# Designing a minibinder against a Caulobacter ester cyclase

A phenylalanine stands out among the smaller hydrophobic side chains on a β-sheet of the target, an ester cyclase from Caulobacter. Charged residues border this patch, and the 70-residue starting binder covers it with its first helix and first strand.

Target sequence: MSSDAAHEFIRRFTDFINSGDPKLAPELVSTDAIFHAPGTPAPLSGPDGYLELLAMLRSAFSDVRWVLEEAVAEGDKIAARFGMSGTNDGSFMGAPPTGKAFQVTSMAFYKLSGGKIVEERGLPDMLSILQQIGLVPQPS

Starting binder: MLSDKEAFRVAERAFEYVEEKFPGQILAFSWPKRGEDYLVVRYKILEDGKVKKFLLYYTKEGVAKEEEIN

Predicted starting complex, target first:
Amino acid sequence: MSSDAAHEFIRRFTDFINSGDPKLAPELVSTDAIFHAPGTPAPLSGPDGYLELLAMLRSAFSDVRWVLEEAVAEGDKIAARFGMSGTNDGSFMGAPPTGKAFQVTSMAFYKLSGGKIVEERGLPDMLSILQQIGLVPQPS
Amino acid sequence: MLSDKEAFRVAERAFEYVEEKFPGQILAFSWPKRGEDYLVVRYKILEDGKVKKFLLYYTKEGVAKEEEIN
């Protein structure tokens, strides 16, 4: 995959995760894809698994948004850094909403095959999110 | 400036370096800045119930500099 094609992919993928459009999921995520959501005991898979992850996030943070800050690529591998933000306006991890906002840097490594994600390793800084929305004490 | 391909390789190797040093302890990893010959990597780990934060300057040849931050 060319560098231009990888950068076009990640821009389109960013639009997908921000929209949650179910028509885009099978275009961008392989049926073979395996990935882990923070706070779930088992990996999620395929386009429907990814849509489920996005729906869970939006149920807790209806305004959740990713801003692509930088991506770098070699062949079928992409590393991307996002600004990620949201407001805790729904239940999250069993806790009632706090109404507080978060802003973190999130990054992920992606592996592609046939122009679709087959693997994602996400690094969302979940502890910082929990601290900012008031579910975990910030250190002094 | 690192090329796109070089920056990806440096990011991947930096992540592997941190995973080897702190296996299973990584809470966050990113590269807020790409320099001429390096990435500036910020990462967090959990060690003995404490969060520790680091800035890591990682080149094609490996670690150039690493410091714990607050």
């Amino acid at each position: 995959m060319s560098s231009d094609a990888a950068h076009e992919f990640i821009r389109r993928f960013t639009d997908f995760i921000n929209s949650g459009d179910p028509k885009l999921a099978p275009e961008l995520v392989s049926t073979d894809a395996i990935f882990h959501a923070p706070g779930t005991p088992a990996p999620l898979s395929g386009p429907d698994g990814y849509l489920e992850l996005l729906a869970m996030l939006r149920s807790a943070f209806s305004d959740v948004r990713w801003v692509l800050e930088e991506a770098v690529a070699e062949g079928d591998k992409i590393a991307a850094r996002f600004g990620m933000s949201g407001t805790n306006d729904g239940s999250f991890m069993g806790a009632p909403p706090t109404g507080k906002a978060f802003q973190v840097t999130s990054m992920a490594f992606y592996k592609l095959s046939g122009g679709k994600i087959v693997e994602e390793r996400g690094l969302p800084d979940m502890l910082s999110i929990l601290q900012q929305i008031g579910l975990v004490p910030q250190p002094s | 400036m690192l090329s796109d391909k070089e920056a990806f390789r440096v990011a991947e190797r930096a992540f592997e370096y941190v995973e080897e040093k702190f296996p299973g302890q990584i809470l966050a990893f990113s590269w807020p800045k790409r320099g001429e010959d390096y990435l500036v990597v910020r990462y967090k780990i959990l060690e003995d119930g404490k969060v520790k934060k680091f800035l890591l300057y990682y080149t094609k040849e490996g670690v150039a500099k690493e410091e714990e931050i607050n």

That phenylalanine is the target's Phe109, which shares the patch with Val72, Ala79, Met107 and Leu123. All structures and binding outcomes here are computed, not measured. Each trial mutates the best design so far and is compared with it.

## 1. Arg34 to His

Mutating Arg34 to His is predicted to impair binding severely. The arginine, on the binder's first strand, forms a salt bridge with target Glu70, and the variant has no reliable pose. Histidine is probably too short and too weakly charged to substitute.

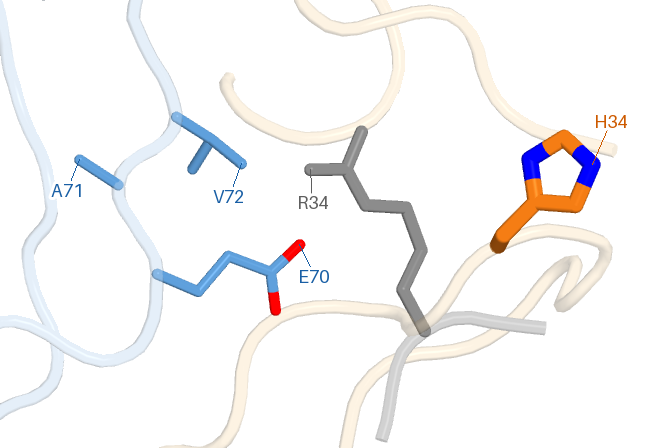
Arg34 to His, overlaid on the earlier pose near Glu70 and Val72, with the old side chain gray, the new one orange and target residues blue. Here and below, any dashes link polar atoms that lie close in one sampled model; some don't hold up in repeat predictions, and the text doesn't count them.

## 2. Ala11 to Gly and Arg34 to Lys

This pair is also predicted to impair binding greatly, leaving no dependable pose. Ala11, in the first helix, only grazes target Phe109. Glycine may destabilize that helix, while lysine keeps the charge that faces target Glu70, but their effects are not separated here.

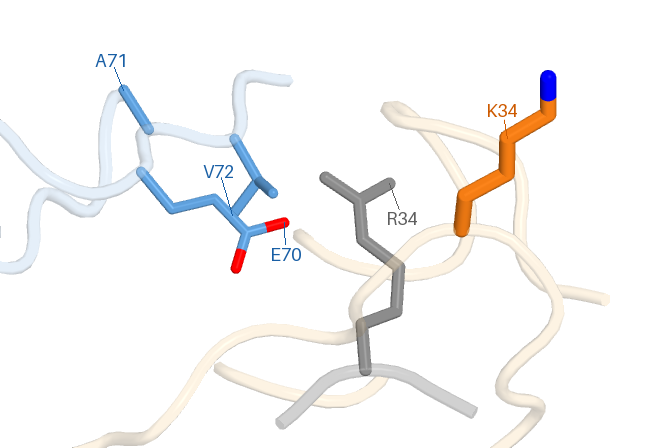
Arg34 to Lys, overlaid on the earlier pose near Glu70 and Val72.

## 3. Ala11 to Leu

With Ala11 to Leu, the model predicts sharply impaired binding. A larger hydrophobic side chain could in principle reach further toward target Phe109, but no trustworthy pose emerges to explain the result.

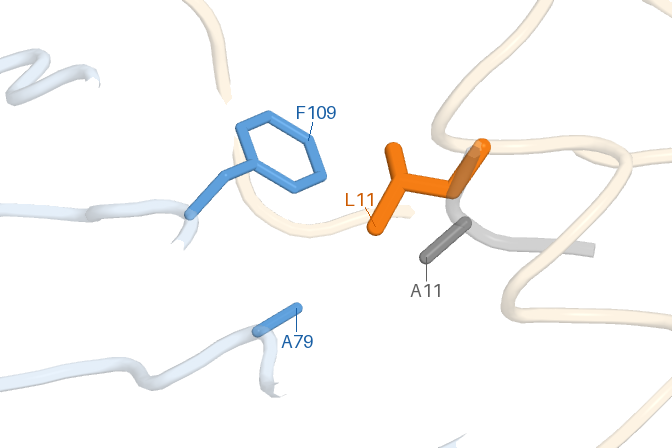
Ala11 to Leu beside Ala79 and Phe109.

## 4. Ala11 to Leu and Phe15 to Tyr

Together, these helix mutations are predicted to improve binding. Leu11 now packs against target Phe109, and Tyr15 keeps phenylalanine's contacts with target Phe109, Arg121 and Leu123. Binder Trp31 adds packing against target Glu70, while binder Glu19 loses its salt bridge to target Arg121.

Since Leu11 alone fares badly, Tyr15 appears to matter, perhaps because its hydroxyl suits the patch's polar edge. It is not tested alone, and both mutations are carried forward.

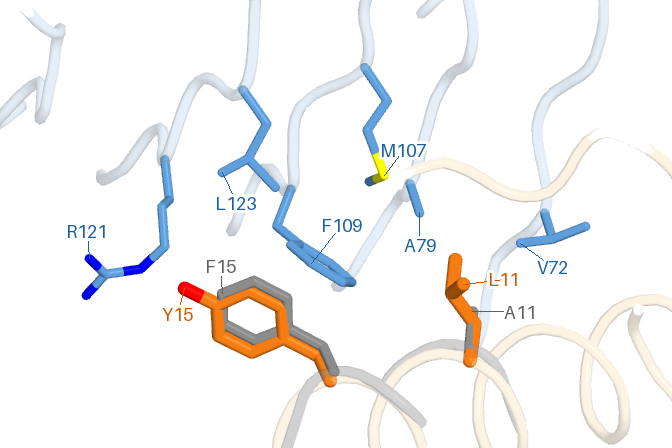
Ala11 to Leu and Phe15 to Tyr near Met107, Phe109, Arg121 and Leu123.

## 5. Asp4 to Ser and Arg9 to Leu

These helix mutations are predicted to impair binding heavily. Asp4 hydrogen-bonds to target Ser3, His7 and the Ala73 backbone, and Arg9 pairs with target Glu74. Neither replacement holds a stable contact. Binder Phe8 also leaves target Phe109, and binder Trp31 loses its backbone hydrogen bond to target Arg81, suggesting a wider shift.

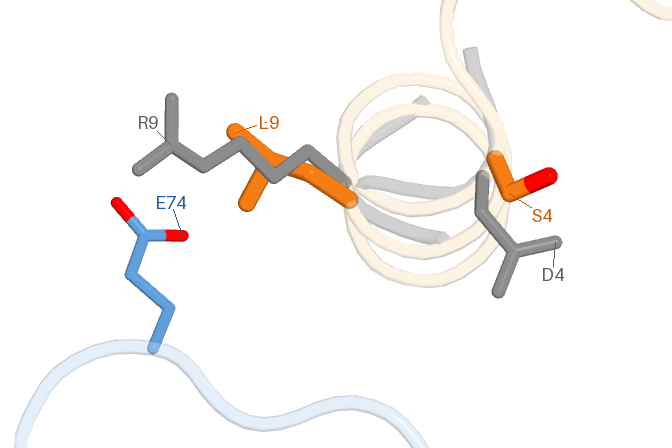
Asp4 to Ser and Arg9 to Leu with Glu74, the old binder overlaid on the new pose.

## 6. Ala7 to Lys and Phe8 to Thr

A large impairment of binding is predicted for this pair, with no credible pose. Binder Ala7 rests on target Val72, while Phe8 spreads from Val72 to Ala79 and Phe109. Threonine probably cannot cover that surface, and lysine brings charge to a hydrophobic spot; either could contribute.

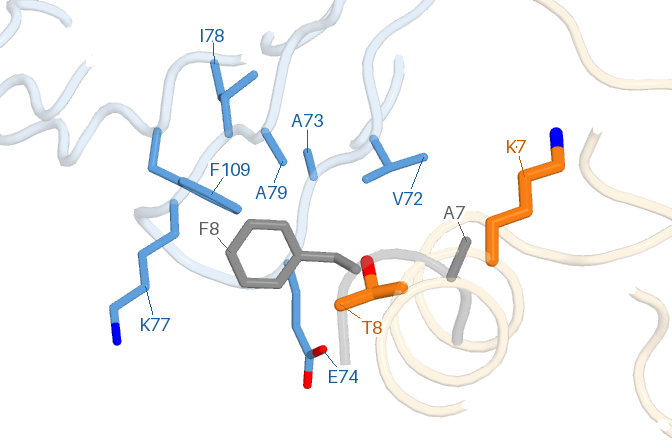
Ala7 to Lys and Phe8 to Thr near Val72, Ala79 and Phe109.

## 7. Pro32 to Ile

Pro32 to Ile is predicted to improve binding. Both residues merely brush target Arg81, although binder Leu11 gains contact with target Met107. The benefit may be indirect: isoleucine suits a β-strand better than proline and could help seat neighboring Trp31. Ile32 is carried forward.

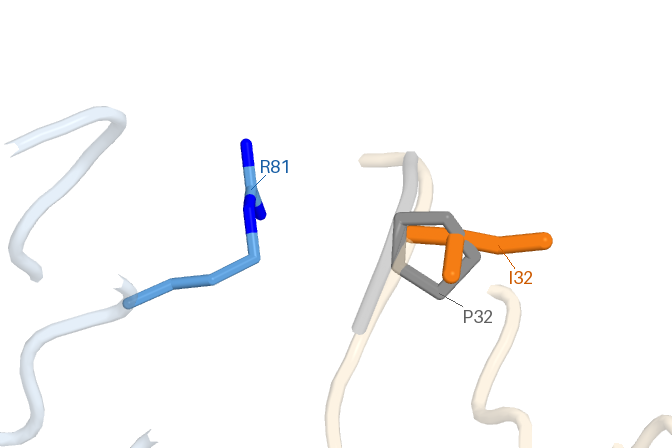
Pro32 to Ile beside Arg81.

## 8. Phe8 to His

Phe8 to His leaves predicted binding about the same. Histidine loses target Phe109 but keeps the other contacts, including Val72, Ile78 and Ala79, so a smaller flat ring seems sufficient. Binder Glu12 also comes near the like-charged target Glu74. Phe8 stays.

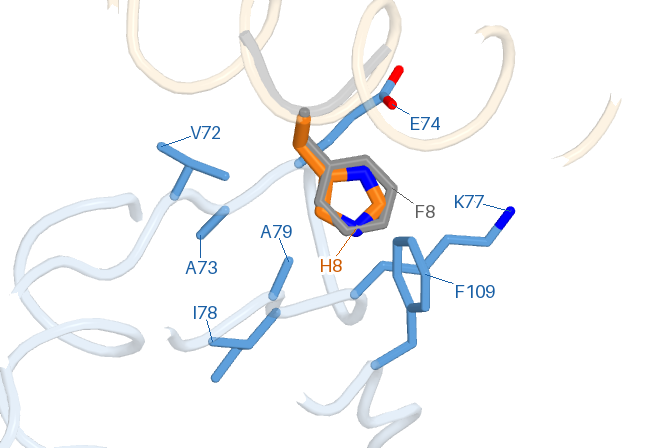
Phe8 to His among Val72, Ile78, Ala79 and Phe109.

## 9. Phe8 to Leu and Trp31 to Phe

The model predicts that this combination greatly impairs binding. Leu8 no longer reaches target Ile78, Ala79 or Phe109. On the strand, Phe31 loses tryptophan's hydrogen bond to target Glu70 and its packing against Val72, Ala79 and Ala80. Both withdraw from the same patch, which plausibly leaves it underfilled.

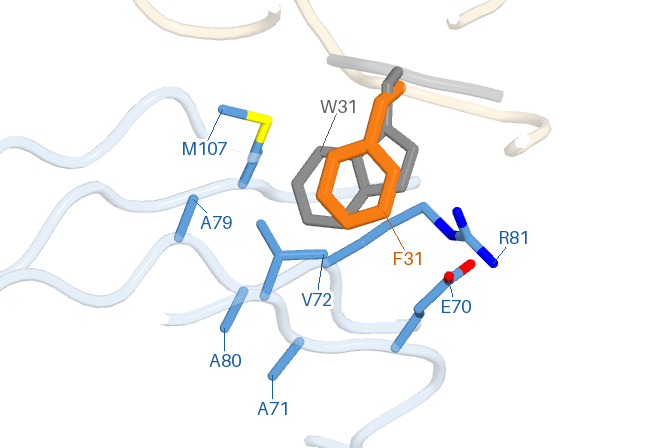
Trp31 to Phe near Glu70, Val72, Ala79, Arg81 and Met107.

## 10. Ala7 to Val and Trp31 to Leu

Here too, the mutations are predicted to impair binding severely. Val7 still touches target Val72, but Leu31 retains only target Met107 and the backbone bond to Arg81. Binder Asp4 also loses its hydrogen bonds to target Ser3 and His7. The missing indole is a likely cause, though valine may displace the helix.

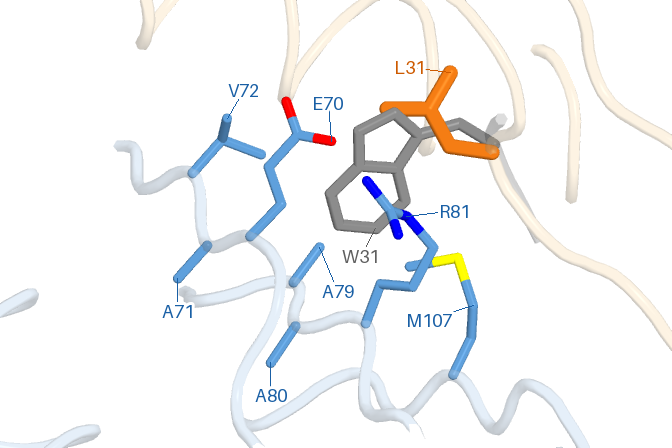
Trp31 to Leu near Glu70, Ala79, Arg81 and Met107.

## 11. Ser30 to Thr

Ser30 to Thr makes little difference to predicted binding. The extra methyl group on this strand residue adds target Thr105 to its contact with Met107, while binder Leu11 loses Met107, possibly an even trade. Ser30 stays.

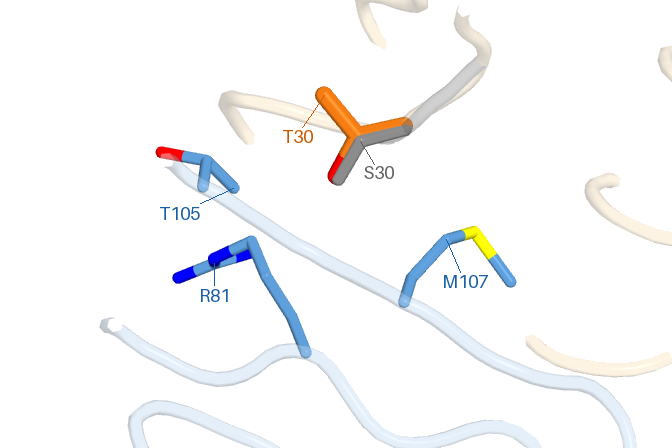
Ser30 to Thr beside Thr105 and Met107.

## 12. Arg9 to Lys

Predicted binding is essentially unchanged by Arg9 to Lys. Lysine, also long and positive, preserves both the packing and the salt bridge with target Glu74. The mutation is not kept.

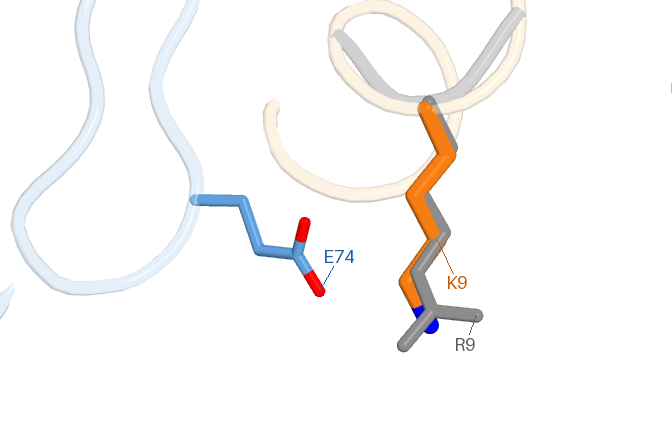
Arg9 to Lys facing Glu74.

## 13. Asp4 to Lys and Phe8 to Tyr

This pair has no clear effect on predicted binding. Tyr8 reproduces phenylalanine's contacts, while Lys4 gives up aspartate's hydrogen bonds and touches only target Val72. Those bonds appear dispensable, unless tyrosine compensates. Neither mutation is kept.

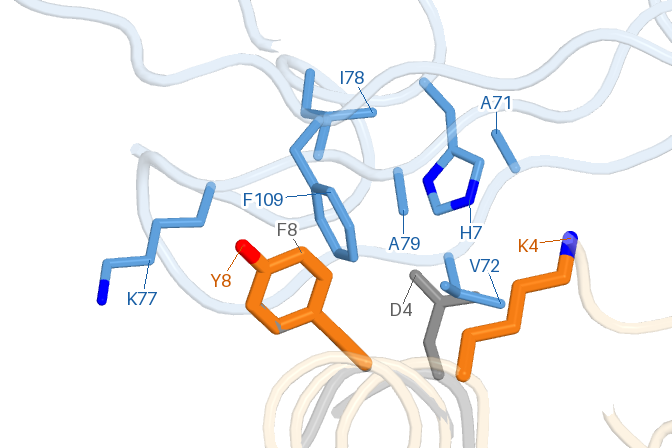
Asp4 to Lys and Phe8 to Tyr near His7, Val72, Ala79 and Phe109.

## 14. Arg9 to Gln and Lys44 to Val

Binding is predicted to hold roughly steady with these mutations. Gln9 replaces the salt bridge to target Glu74 with a hydrogen bond. Val44, on the second strand, loses the bridge to target Asp125. Such peripheral ion pairs may add little because water competes for them. Neither mutation is kept.

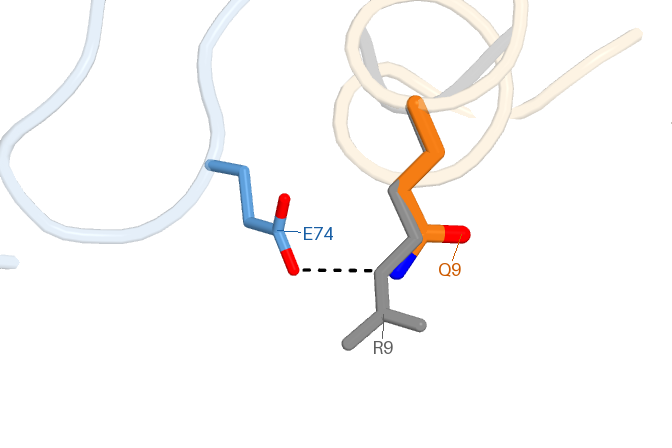
Arg9 to Gln facing Glu74.

## 15. Leu11 to Trp and Trp31 to Met

These mutations are predicted to impair binding drastically. Trp11 extends to target Val72 and Ala79, but Met31 keeps only target Glu70 packing and the backbone bond to Arg81. Binder Phe29 also loses target Met107. An indole on the helix apparently cannot replace the one on the strand, and may add crowding.

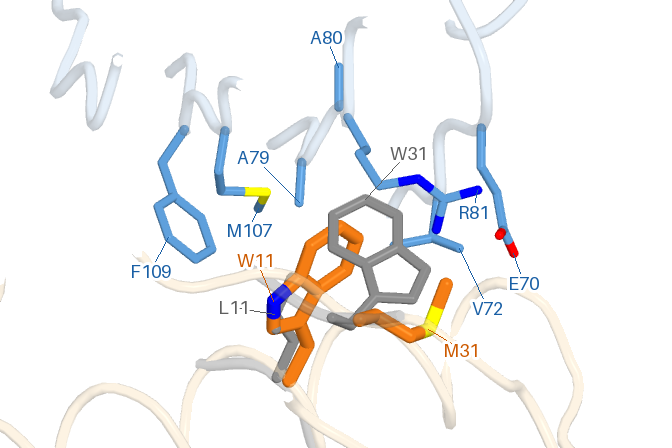
Leu11 to Trp and Trp31 to Met around Glu70, Val72, Ala79, Met107 and Phe109.

## 16. Arg34 to Lys

Alone, Arg34 to Lys leaves predicted binding much as it was. Lysine maintains the salt bridge to target Glu70. This points toward Gly11 as the problem in trial 2, although the surrounding design has since changed. Arg34 stays.

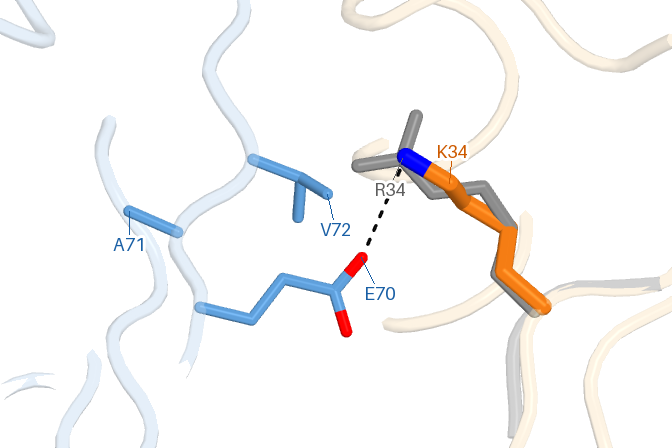
Arg34 to Lys near Glu70 and Val72.

## 17. Phe8 to Lys and Trp31 to Glu

The prediction for this pair is greatly impaired binding, without a reliable pose. Charges replace both rings that cover target Val72 and Ala79, where burying them is probably costly. Glu31 could also repel target Glu70.

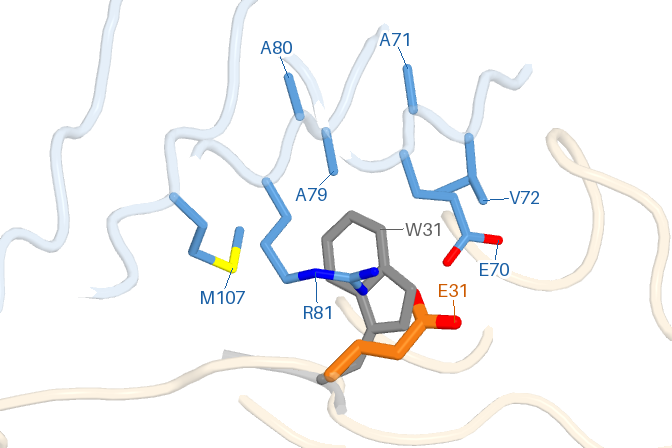
Trp31 to Glu, overlaid on the earlier pose near Glu70, Val72, Ala79 and Arg81.

## 18. Asp4 to Gln and Ser30 to Gln

The two glutamines are predicted to impair binding. Gln4 loses the hydrogen bonds to target Ser3 and His7, and Gln30 trades target Met107 for Thr105. A new hydrogen bond from binder Lys44 to target Ser128 does not make up the difference. Since Lys4 loses those same bonds in trial 13 without evident cost, Gln30 is the likelier cause, though it is not isolated.

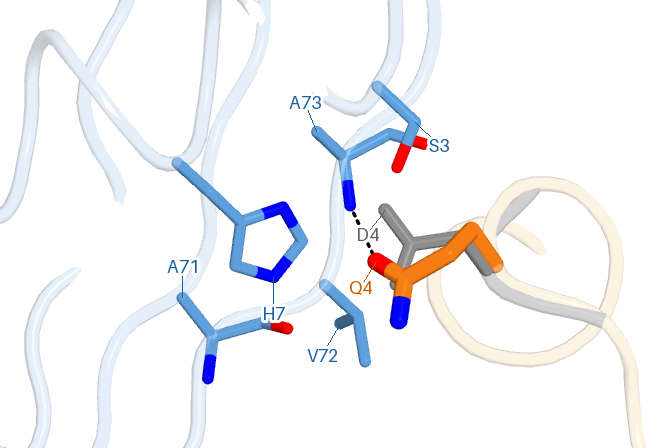
Asp4 to Gln near Ser3, His7, Val72 and Ala73.

## 19. Lys44 to His

Lys44 to His is predicted to leave binding about level. Histidine loses the salt bridge and scarcely reaches target Asp125, again suggesting that this pairing is optional. Lys44 stays.

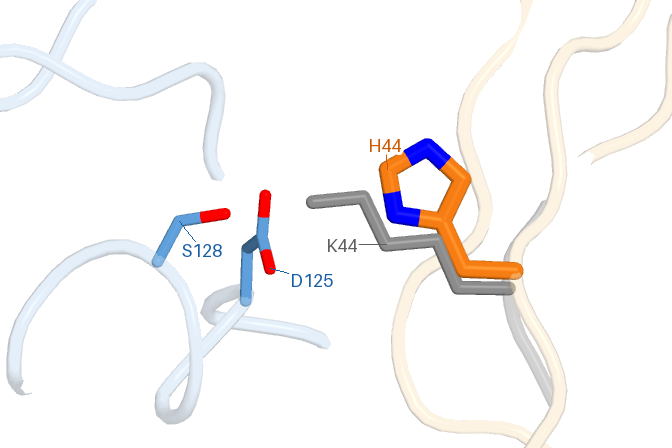
Lys44 to His near Asp125 and Ser128.

## What this target wants

The best design overall comes from trial 7 and carries Ala11 to Leu, Phe15 to Tyr and Pro32 to Ile. It is predicted to bind far better than the start, with a confidently modelled interface.

Final binder: MLSDKEAFRVLERAYEYVEEKFPGQILAFSWIKRGEDYLVVRYKILEDGKVKKFLLYYTKEGVAKEEEIN

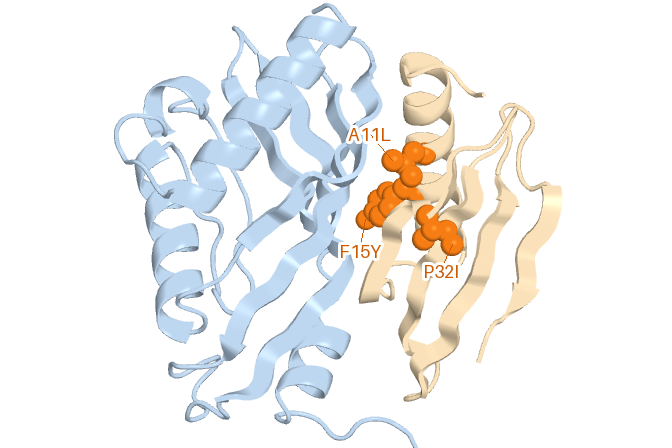
The final complex, with the target pale blue, the binder pale orange and side chains that differ from the start as orange spheres.

The predictions favor covering the target's hydrophobic patch with rings at binder positions 8 and 31. Position 8 accepts Phe, His or, alongside Lys4, Tyr. Trp31 combines broad packing with a hydrogen bond to target Glu70, and every variant replacing it fares much worse, although each carries a second mutation. Leu11 and Tyr15 are favored together around target Phe109, as is Ile32 over proline in the strand.

At the edges, the predictions favor Arg or Lys at binder position 34 facing target Glu70, a long polar side chain at 9, and Ser or Thr at 30. Position 44 is permissive, and position 4 can spare its hydrogen bonds in at least one setting. The changes they disfavor are His34, Leu11 without Tyr15, stripping the polar contacts from 4 and 9 together, and small, aliphatic or charged replacements for the rings at 8 and 31.